Substitutions in a minibinder modelled against a Thermoprotei sliding clamp

The starting design was a 64-residue minibinder that laid its second and third helices against the DNA polymerase sliding clamp from Thermoprotei. All structures and changes in binding described here were computed, not measured.

Target sequence: MFRIAHSEGSFIKNVFQAALAPLDTAPLYIRSEFLEIRGLSPDRLIMSILTISSIMFEEYQLSRETSLLVDKEELLASFKRLSRRDKVVLSYEDGSRDLKVLLINTKTGAEREFAVQIKEENIEPIGDIQLDLEVEAQMSGDVFTTIVKDAAIVGDEVEFRVSGDTLRIISRGEDKEYQTTLTSDKGLLSLSSSLENVSSKYSIDLVKQVAKAVDPDSVVIIQYGPNKPLKLRLSLGGGASLTYWITPRV

Starting binder sequence: MREILREVRRELQKAVDADDLKDLKETFWTSLFDGLVKTPPSENQVLWERMWEAFQEHEEILKQ

Computed backbone of the complex, before any changes:
């Protein structure tokens, strides 16, 4: 059994929505040191990994580490009922068919409880990915999301191309081309590469799915290599870390 | 590792039956994370390299 409480329900809503966006279900892992969501999209082209340190919760009580496959739509529907400044509590009793989602109004103390279905299927084990990625770039969420929106107007692929100290992002349609050139003086917070020239292509549709999670005021960390998966790391504040992996177009 | 590589090769072999590069590329994309997440992270780089080599070998076959 577990009971975990967070003082900012809207924060939990936002980070869960982001992590679950590419997933069909809500695989929740309640660990001693962190809460985790970890899964693959149904087409298996996007991996999503959210962690929130246990020390960021107002309460974090568990009798044992627990993994639950929760109905995504019911979970997110319960979160849509959050008022501004509500607390949220997730609780589970061993053998229950439901996850309990408790919303607590901090002004009135009023409590509203929802039961969210736990699916009977076993959770697919999903390991970590560790690859040598030659390029790392950091930019603001606003810069990243603007690039993704612009590229999507033109074509269905986006190319990331490092040459020296310059990152070019290119999308090409039938008679159109979009490109932008970024440097540490123009658009980038940082850029490093272990190779002089590195290019790789990715589906704009997949990148758009994860770009919806990006806060314009946040920092986005982008890592890739030649024909390797794209790694996107988002710092969501409040001790939450979100990583997406996207397969390359080859 | 050896069993995972065998599974990857079996999936890529299906693309040979499909007669075009599009199907080979789709098989590679859908198999990539399946292979990586099922192996220990310390072995991911080697698995990736072998998957990429297998893809390139089959790609050359289909271009002939």
């Amino acid at each position: 059994m577990f009971r975990i409480a967070h003082s900012e329900g809207s924060f939990i809503k936002n980070v869960f929505q982001a992590a679950l966006a590419p997933l069909d279900t809500a695989p929740l892992y309640i660990r001693s040191e962190f809460l985790e969501i970890r899964g693959l999209s149904p087409d298996r082209l996007i991996m999503s990994i959210l962690t929130i340190s246990s020390i960021m919760f107002e309460e974090y009580q568990l009798s044992r580490e627990t993994s639950l496959l929760v109905d995504k739509e019911e979970l997110l529907a319960s979160f849509k009922r959050l008022s501004r400044r509500d607390k949220v509590v997730l609780s589970y009793e061993d053998g229950s068919r439901d996850l309990k989602v408790l919303l607590i109004n901090t002004k009135t103390g009023a409590e509203r409880e929802f039961a969210v279905q736990i699916k009977e299927e076993n959770i697919e084990p999903i390991g970590d990915i560790q690859l040598d990625l030659e390029v790392e770039a950091q930019m603001s969420g606003d810069v990243f999301t603007t690039i993704v929106k612009d590229a999507a107007i033109v074509g269905d692929e986006v190319e990331f191309r490092v040459s020296g100290d310059t990152l070019r992002i290119i999308s090409r349609g039938e008679d159109k081309e979009y490109q932008t050139t970024l440097t540490s003086d123009k658009g980038l917070l940082s850029l490093s590469s272990s190779l002089e020239n590195v290019s790789s292509k990715y589906s704009i549709d997949l990148v758009k799915q994860v770009a919806k999670a990006v806060d314009p005021d946040s920092v986005v960390i982008i890592q890739y290599g030649p024909n390797k998966p794209l790694k996107l790391r988002l710092s969501l504040g409040g001790g939450a870390s979100l990583t997406y992996w996207i397969t390359p177009r080859v | 590792m050896r069993e995972i590589l065998r599974e990857v090769r079996r999936e890529l072999q299906k693309a040979v039956d499909a007669d075009d590069l599009k199907d080979l590329k789709e098989t590679f994309w859908t198999s990539l994370f399946d292979g990586l997440v099922k192996t220990p992270p310390s072995e991911n780089q080697v698995l990736w390299e072998r998957m990429w080599e297998a893809f390139q070998e089959h790609e050359e076959i289909l271009k002939q």

On helix 2, binder Phe33 sat in a largely hydrophobic pocket that included target Leu40, Ile46, Ile129, Pro229 and Trp245. Binder residues from Leu36 to Gln45 followed the target loop spanning Ile126 to Asp132, and Trp48 lay against target Leu131, Asn227 and Lys228. Binder Lys25, Phe28, Trp29, Trp52 and Phe55 gathered around Val250, the last residue of the target sequence. Each mutant was made from, and compared with, the best design so far, called the baseline.

The first mutant carried p.Val37Gln on helix 2, where valine touched target Met47, Ile126 and Ile129 and shared a backbone hydrogen bond with Gly127. The predicted outcome was no real change in binding, and the baseline stood. Glutamine contacted Ile126 and bonded to the Gly127 backbone but left Met47 and Ile129. Its closer contact with Gly127 may have offset the lost hydrophobic packing.

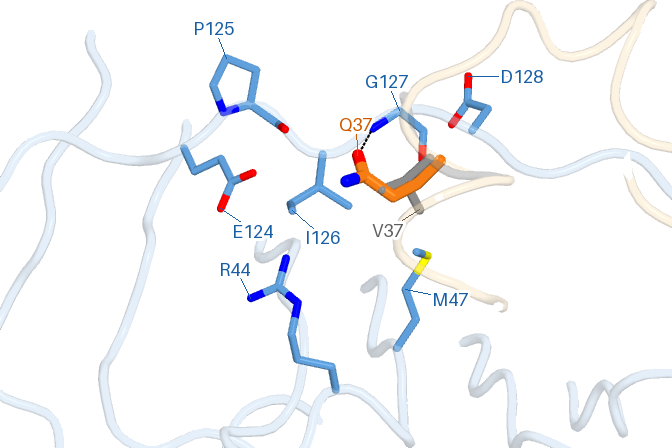
The p.Val37Gln site, with the old side chain in gray, the new one in orange and target residues, including Met47, Ile126 and Gly127, in blue. Each close-up shows one of several predicted models, with close polar atoms joined by dashes; some don't hold up in repeat predictions, and the text doesn't count them.

The next mutant combined p.Phe33Gly, at the residue occupying the pocket, with p.Pro41Val, at a helix 3 residue touching target Asp128. As modelled, it might well bind less tightly than the baseline, and it was dropped. Gly33 held no lasting contact, while Val41 touched target Asp128 and Gln130. An emptied pocket was the likelier cause, although the substitutions were not separated.

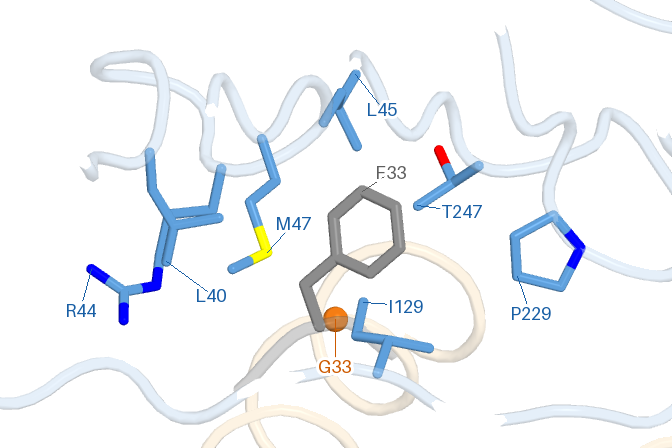
The p.Phe33Gly site among target Leu40, Leu45, Met47, Ile129 and Pro229.

In p.Trp29Tyr, the original helix 2 tryptophan lay against target Arg249 and Val250 and hydrogen-bonded to the Pro248 backbone. For predicted binding, the substitution was beneficial, and it entered the baseline. Tyrosine retained the packing but bonded to the Val250 backbone instead, and binder Lys25 now did so too. The smaller ring with its polar tip probably fitted this end of the target chain better.

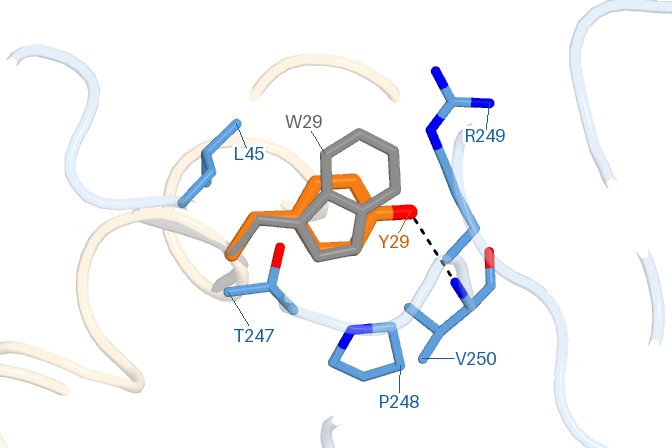
The p.Trp29Tyr site beside target Pro248, Arg249 and Val250.

The pair p.Lys25Phe and p.Phe55Ile altered a helix 2 lysine that bonded to the target Val250 backbone and a helix 3 phenylalanine that rested on the same valine. Computed affinity worsened greatly, and neither was kept. Phe25 touched Val250 without a hydrogen bond, Ile55 had no stable target contact, and binder Tyr29 gained contact with target Pro248. Either loss at Val250 could have been responsible.

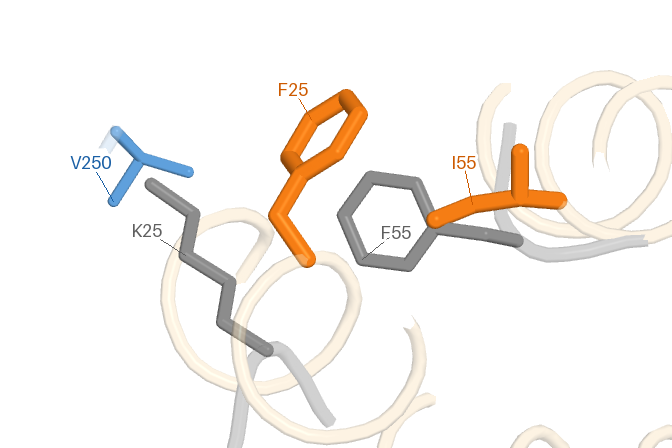
The p.Lys25Phe and p.Phe55Ile sites around target Val250.

Another mutant joined p.Phe33Asn in the pocket with p.Asp34Thr beside it, where aspartate formed a salt bridge with target Arg44 but lay near the like charge of Glu124. The pair weakened the predicted interaction and was set aside. Asn33 bonded to the target Leu45 backbone, and Thr34 only grazed Leu40 and Arg44. Gains elsewhere, including a salt bridge from binder Lys38 to target Glu124, apparently could not repay the lost pocket packing and Arg44 pairing.

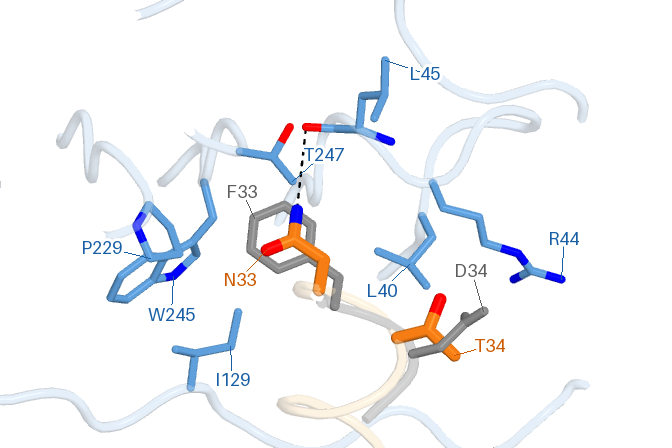
The p.Phe33Asn and p.Asp34Thr sites with target Leu40, Arg44, Leu45 and Trp245.

The substitution p.Phe55Ile was then made singly, again replacing a ring that rested on target Val250. The outcome was a large predicted loss of binding, so Phe55 stayed. Isoleucine again made no persistent contact, perhaps because its side chain, branched close to the backbone, could not reach the valine. This change was enough for a large loss even with Lys25 intact.

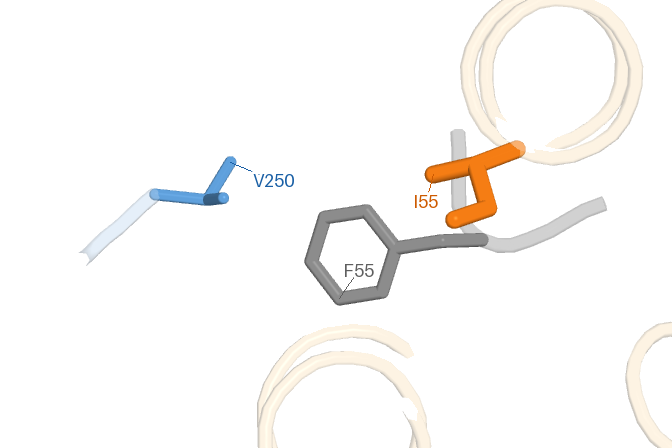
The p.Phe55Ile site and target Val250.

The p.Tyr29Phe mutant removed the hydroxyl from a residue that touched target Arg249 and Val250 and bonded to the Val250 backbone. On its own, this variant was expected to bind far less tightly than the baseline and was discarded. Phe29 kept only its packing against Val250, and binder Lys25, Phe28 and Phe55 lost interactions with that residue, despite some new contacts elsewhere. A ring at this position may need a polar anchor to sit without unsettling its neighbours.

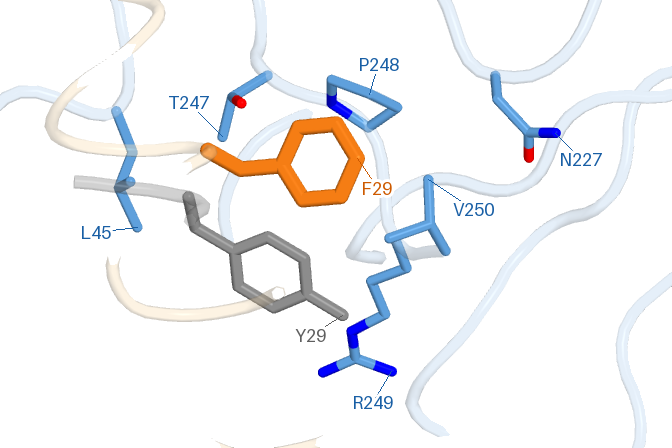
The p.Tyr29Phe site near target Pro248, Arg249 and Val250.

On helix 3, p.Gln45Lys replaced a glutamine that lay against target Asp132 and hydrogen-bonded to its backbone. For modelled binding, it was strongly detrimental and was not retained. Lysine formed a salt bridge with Asp132 but gave up the backbone bond, and contacts around target Val250 rearranged. A charge pair, probably exposed to water, seemed a poor exchange for the neutral amide's hydrogen bond.

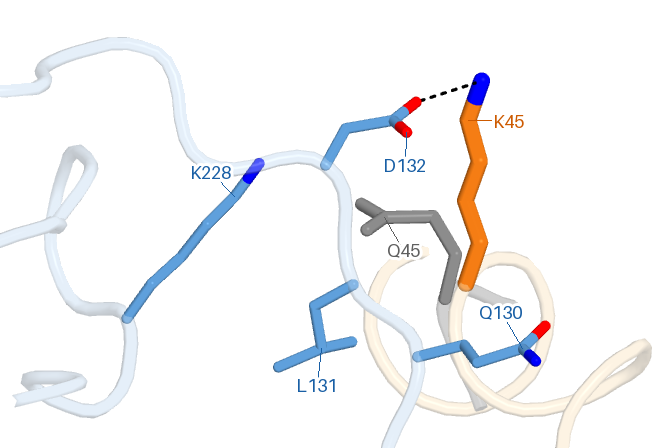
The p.Gln45Lys site with target Gln130, Leu131, Asp132 and Lys228.

One helical turn along, p.Trp48Tyr changed the residue lying against target Leu131, Asn227 and Lys228. Predicted affinity improved, and this mutant became the baseline. Tyrosine still packed against Leu131 and Lys228 and added a hydrogen bond to the Asn227 backbone. It probably preserved enough aromatic surface while placing a polar group within reach of the loop.

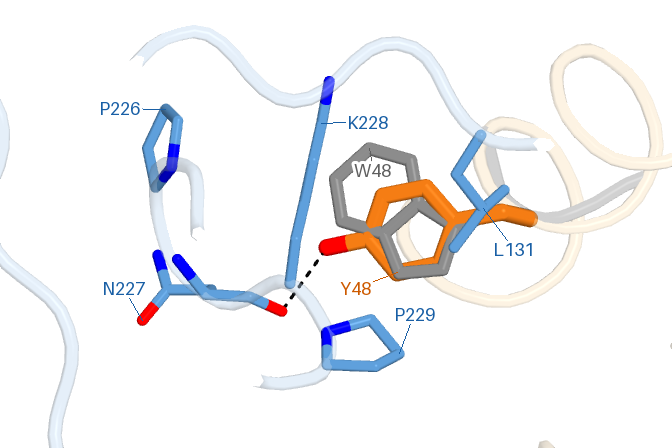
The p.Trp48Tyr site beside target Leu131, Asn227 and Lys228.

In p.Lys25Arg, the outgoing lysine both touched target Val250 and bonded to its backbone. The substitution weakened the computed interaction, and lysine was kept. Arginine maintained the packing but not the hydrogen bond, suggesting that side-chain geometry mattered here beyond positive charge.

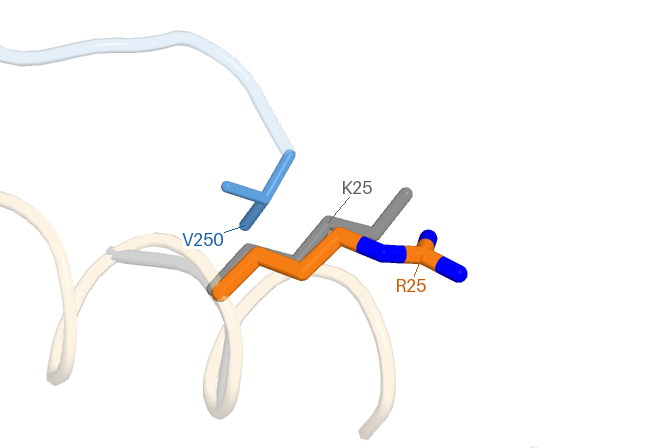
The p.Lys25Arg site and target Val250.

The p.Trp52Glu mutant altered a helix 3 tryptophan that spanned target Asn227 and Val250. The result was a large loss of predicted binding, leaving the baseline unchanged. Glutamate merely brushed Asn227, while binder Lys25 lost its bond to Val250 and Phe28 its contact there. The large ring had probably supported the whole cluster around that valine, which a smaller, charged side chain could not do.

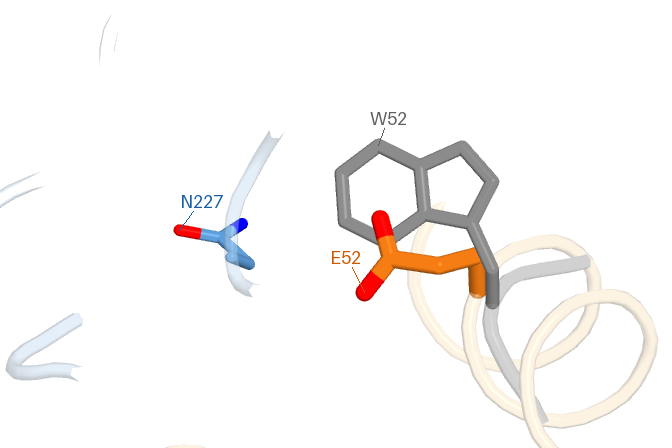
The p.Trp52Glu site near target Asn227, with the previous binder superimposed on the new pose.

Next, p.Tyr29Glu was paired with p.Phe33Leu, changing both the tyrosine at target Arg249 and Val250 and the pocket phenylalanine. By prediction, this variant might well bind more tightly than the baseline, and both substitutions were carried forward. Glu29 preserved the tyrosine's contacts, including the Val250 hydrogen bond, and added a bond from its own backbone to target Thr247. Leu33 kept the pocket contacts except Ile129. Elsewhere, binder Asp34 was no longer close to target Glu124, and binder Tyr48 gained a bond to the target Pro226 backbone. Helix 2 may have seated more favorably, but neither substitution could be credited alone.

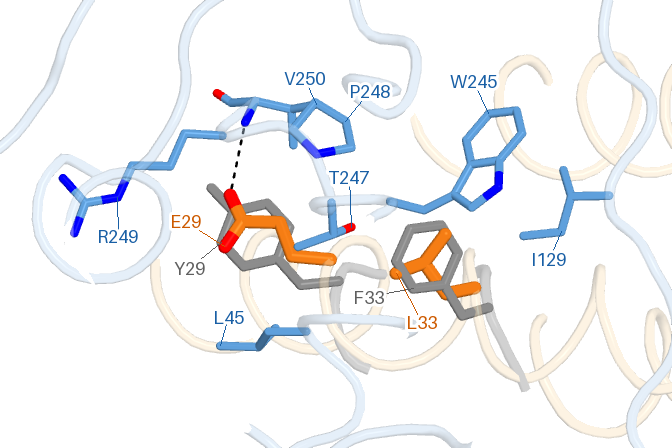
The p.Tyr29Glu and p.Phe33Leu sites with target Leu45, Trp245, Thr247, Arg249 and Val250.

The combination of p.Asp34Val and p.Phe55Leu replaced an aspartate now touching target Leu40 and Arg44, along with the ring on target Val250. For predicted binding, the pair was neutral and was not adopted. Both new residues reproduced the contacts of the old ones. Leucine, unlike isoleucine, still reached Val250, suggesting that position 55 needed hydrophobic reach more than aromaticity.

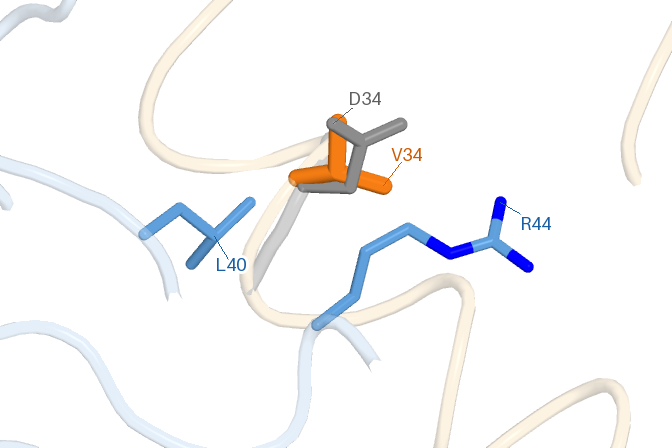
The p.Asp34Val site beside target Leu40 and Arg44.

With p.Gln45Glu, an acid of similar shape replaced the amide bonded to the target Asp132 backbone. Modelled affinity worsened, and glutamine remained. Glutamate kept the bond and added contact with target Leu131, but brought its negative charge close to Asp132. Repulsion was the likely cost, and together with the lysine result this pointed to a preference for an uncharged hydrogen-bonding residue.

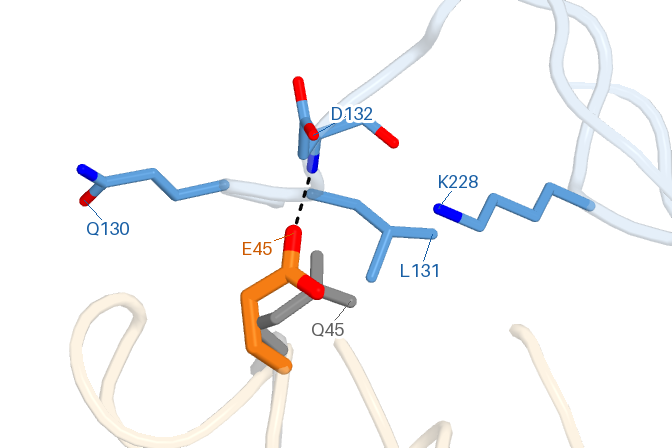
The p.Gln45Glu site near target Leu131 and Asp132.

A further mutant carried p.Glu29Ala and p.Trp52Tyr. The glutamate had engaged target Thr247, Arg249 and Val250, and the tryptophan Asn227 and Val250. Together the substitutions left the predicted interaction about as it was, and the baseline held. Ala29 kept only the backbone bond to Thr247, whereas Tyr52 retained the tryptophan's packing and hydrogen-bonded to Asn227. Another aromatic residue therefore seemed acceptable at position 52, though opposing effects could have cancelled.

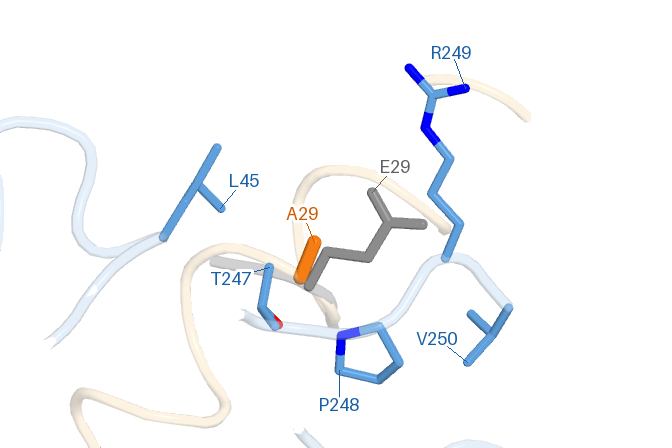
The p.Glu29Ala site with target Thr247, Arg249 and Val250.

The same p.Glu29Ala was also combined with p.Thr30Arg, at a helix 2 threonine that only skimmed target Asp43, Arg44 and Leu45. The computed outcome was a loss of binding, and the mutant was dropped. Ala29 bonded to Thr247 and touched Val250, while Arg30 lay against Leu45. Binder Lys38 also came near target Arg44, so crowding of positive charge may have contributed.

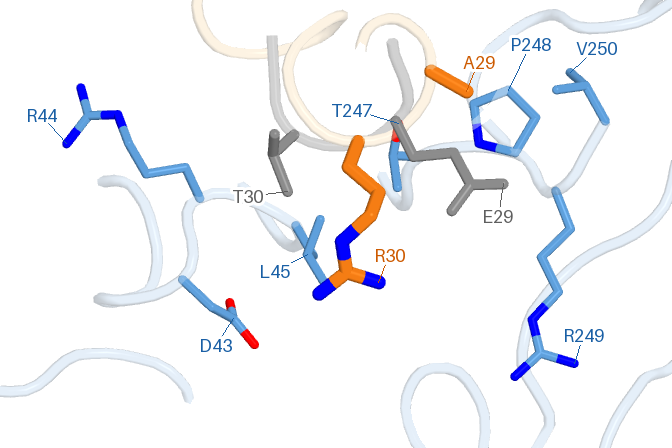
The p.Glu29Ala and p.Thr30Arg sites with target Asp43, Arg44, Leu45, Thr247 and Val250.

Then p.Glu29Ala was made singly, trimming the side chain that met target Arg249 and Val250. Taken alone, it was predicted to bind about as tightly as the baseline, which kept Glu29. Only the backbone bond to Thr247 remained, so the glutamate's side-chain contacts appeared dispensable in this background. By inference, p.Thr30Arg had caused the preceding loss, and p.Trp52Tyr had been roughly neutral.

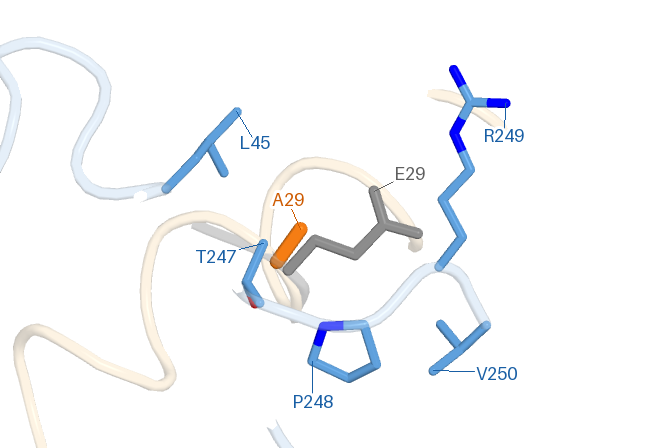
The p.Glu29Ala site near target Leu45 and Thr247 through Val250.

In p.Pro41Gln, the helix 3 proline had touched target Asp128 and Gln130. For expected binding, the substitution was neutral, and proline stayed. Glutamine contacted only Asp128, suggesting that packing against Gln130 from this position contributed little.

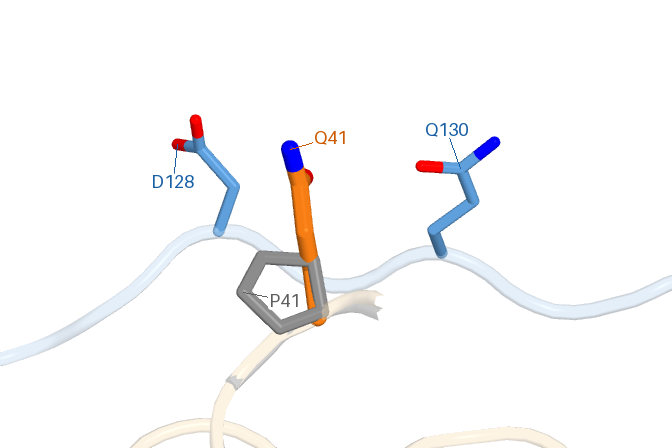
The p.Pro41Gln site beside target Asp128 and Gln130.

The best design overall carried p.Trp29Glu, reached by way of tyrosine, together with p.Phe33Leu and p.Trp48Tyr. Its predicted binding was far better than that of the starting design, and its interface was modelled with confidence.

Final binder sequence: MREILREVRRELQKAVDADDLKDLKETFETSLLDGLVKTPPSENQVLYERMWEAFQEHEEILKQ

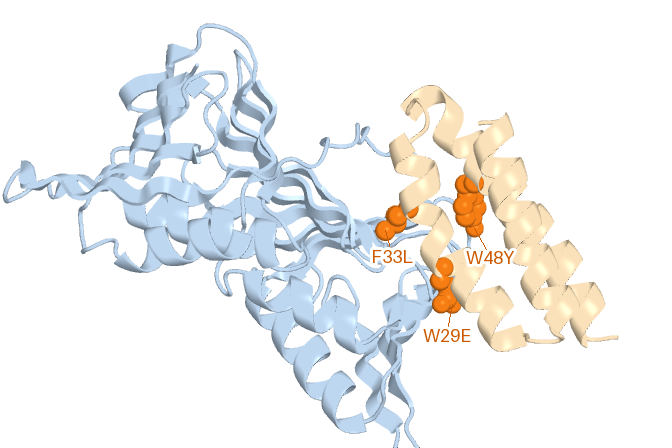
The whole final complex, with the target in pale blue, the binder in pale orange and the side chains that differ from the start as orange spheres.

Overall, the predictions favored a hydrophobic residue at binder position 33 for the pocket around target Leu40, Ile46 and Trp245, with leucine present in the best design. Around target Val250, they favored lysine at binder position 25, an aromatic ring at 52, and phenylalanine or leucine at 55. Hydrogen bonds to the target's loop backbones were a recurring feature, supplied by glutamine at 45 and tyrosine at 48. Position 29 depended on context: tyrosine was the best ring tried alongside Phe33, while glutamate and alanine served about equally alongside Leu33. Positions 34, 37 and 41 tolerated some change, and binder Phe28, Leu32, Leu36 and Asn44 made contacts but were never varied.

The predictions disfavored arginine at 25, phenylalanine at 29, either charge at 45, glutamate at 52 and isoleucine at 55. On the less direct evidence of paired substitutions, they also argued against arginine at 30 and against glycine or asparagine in the pocket at 33.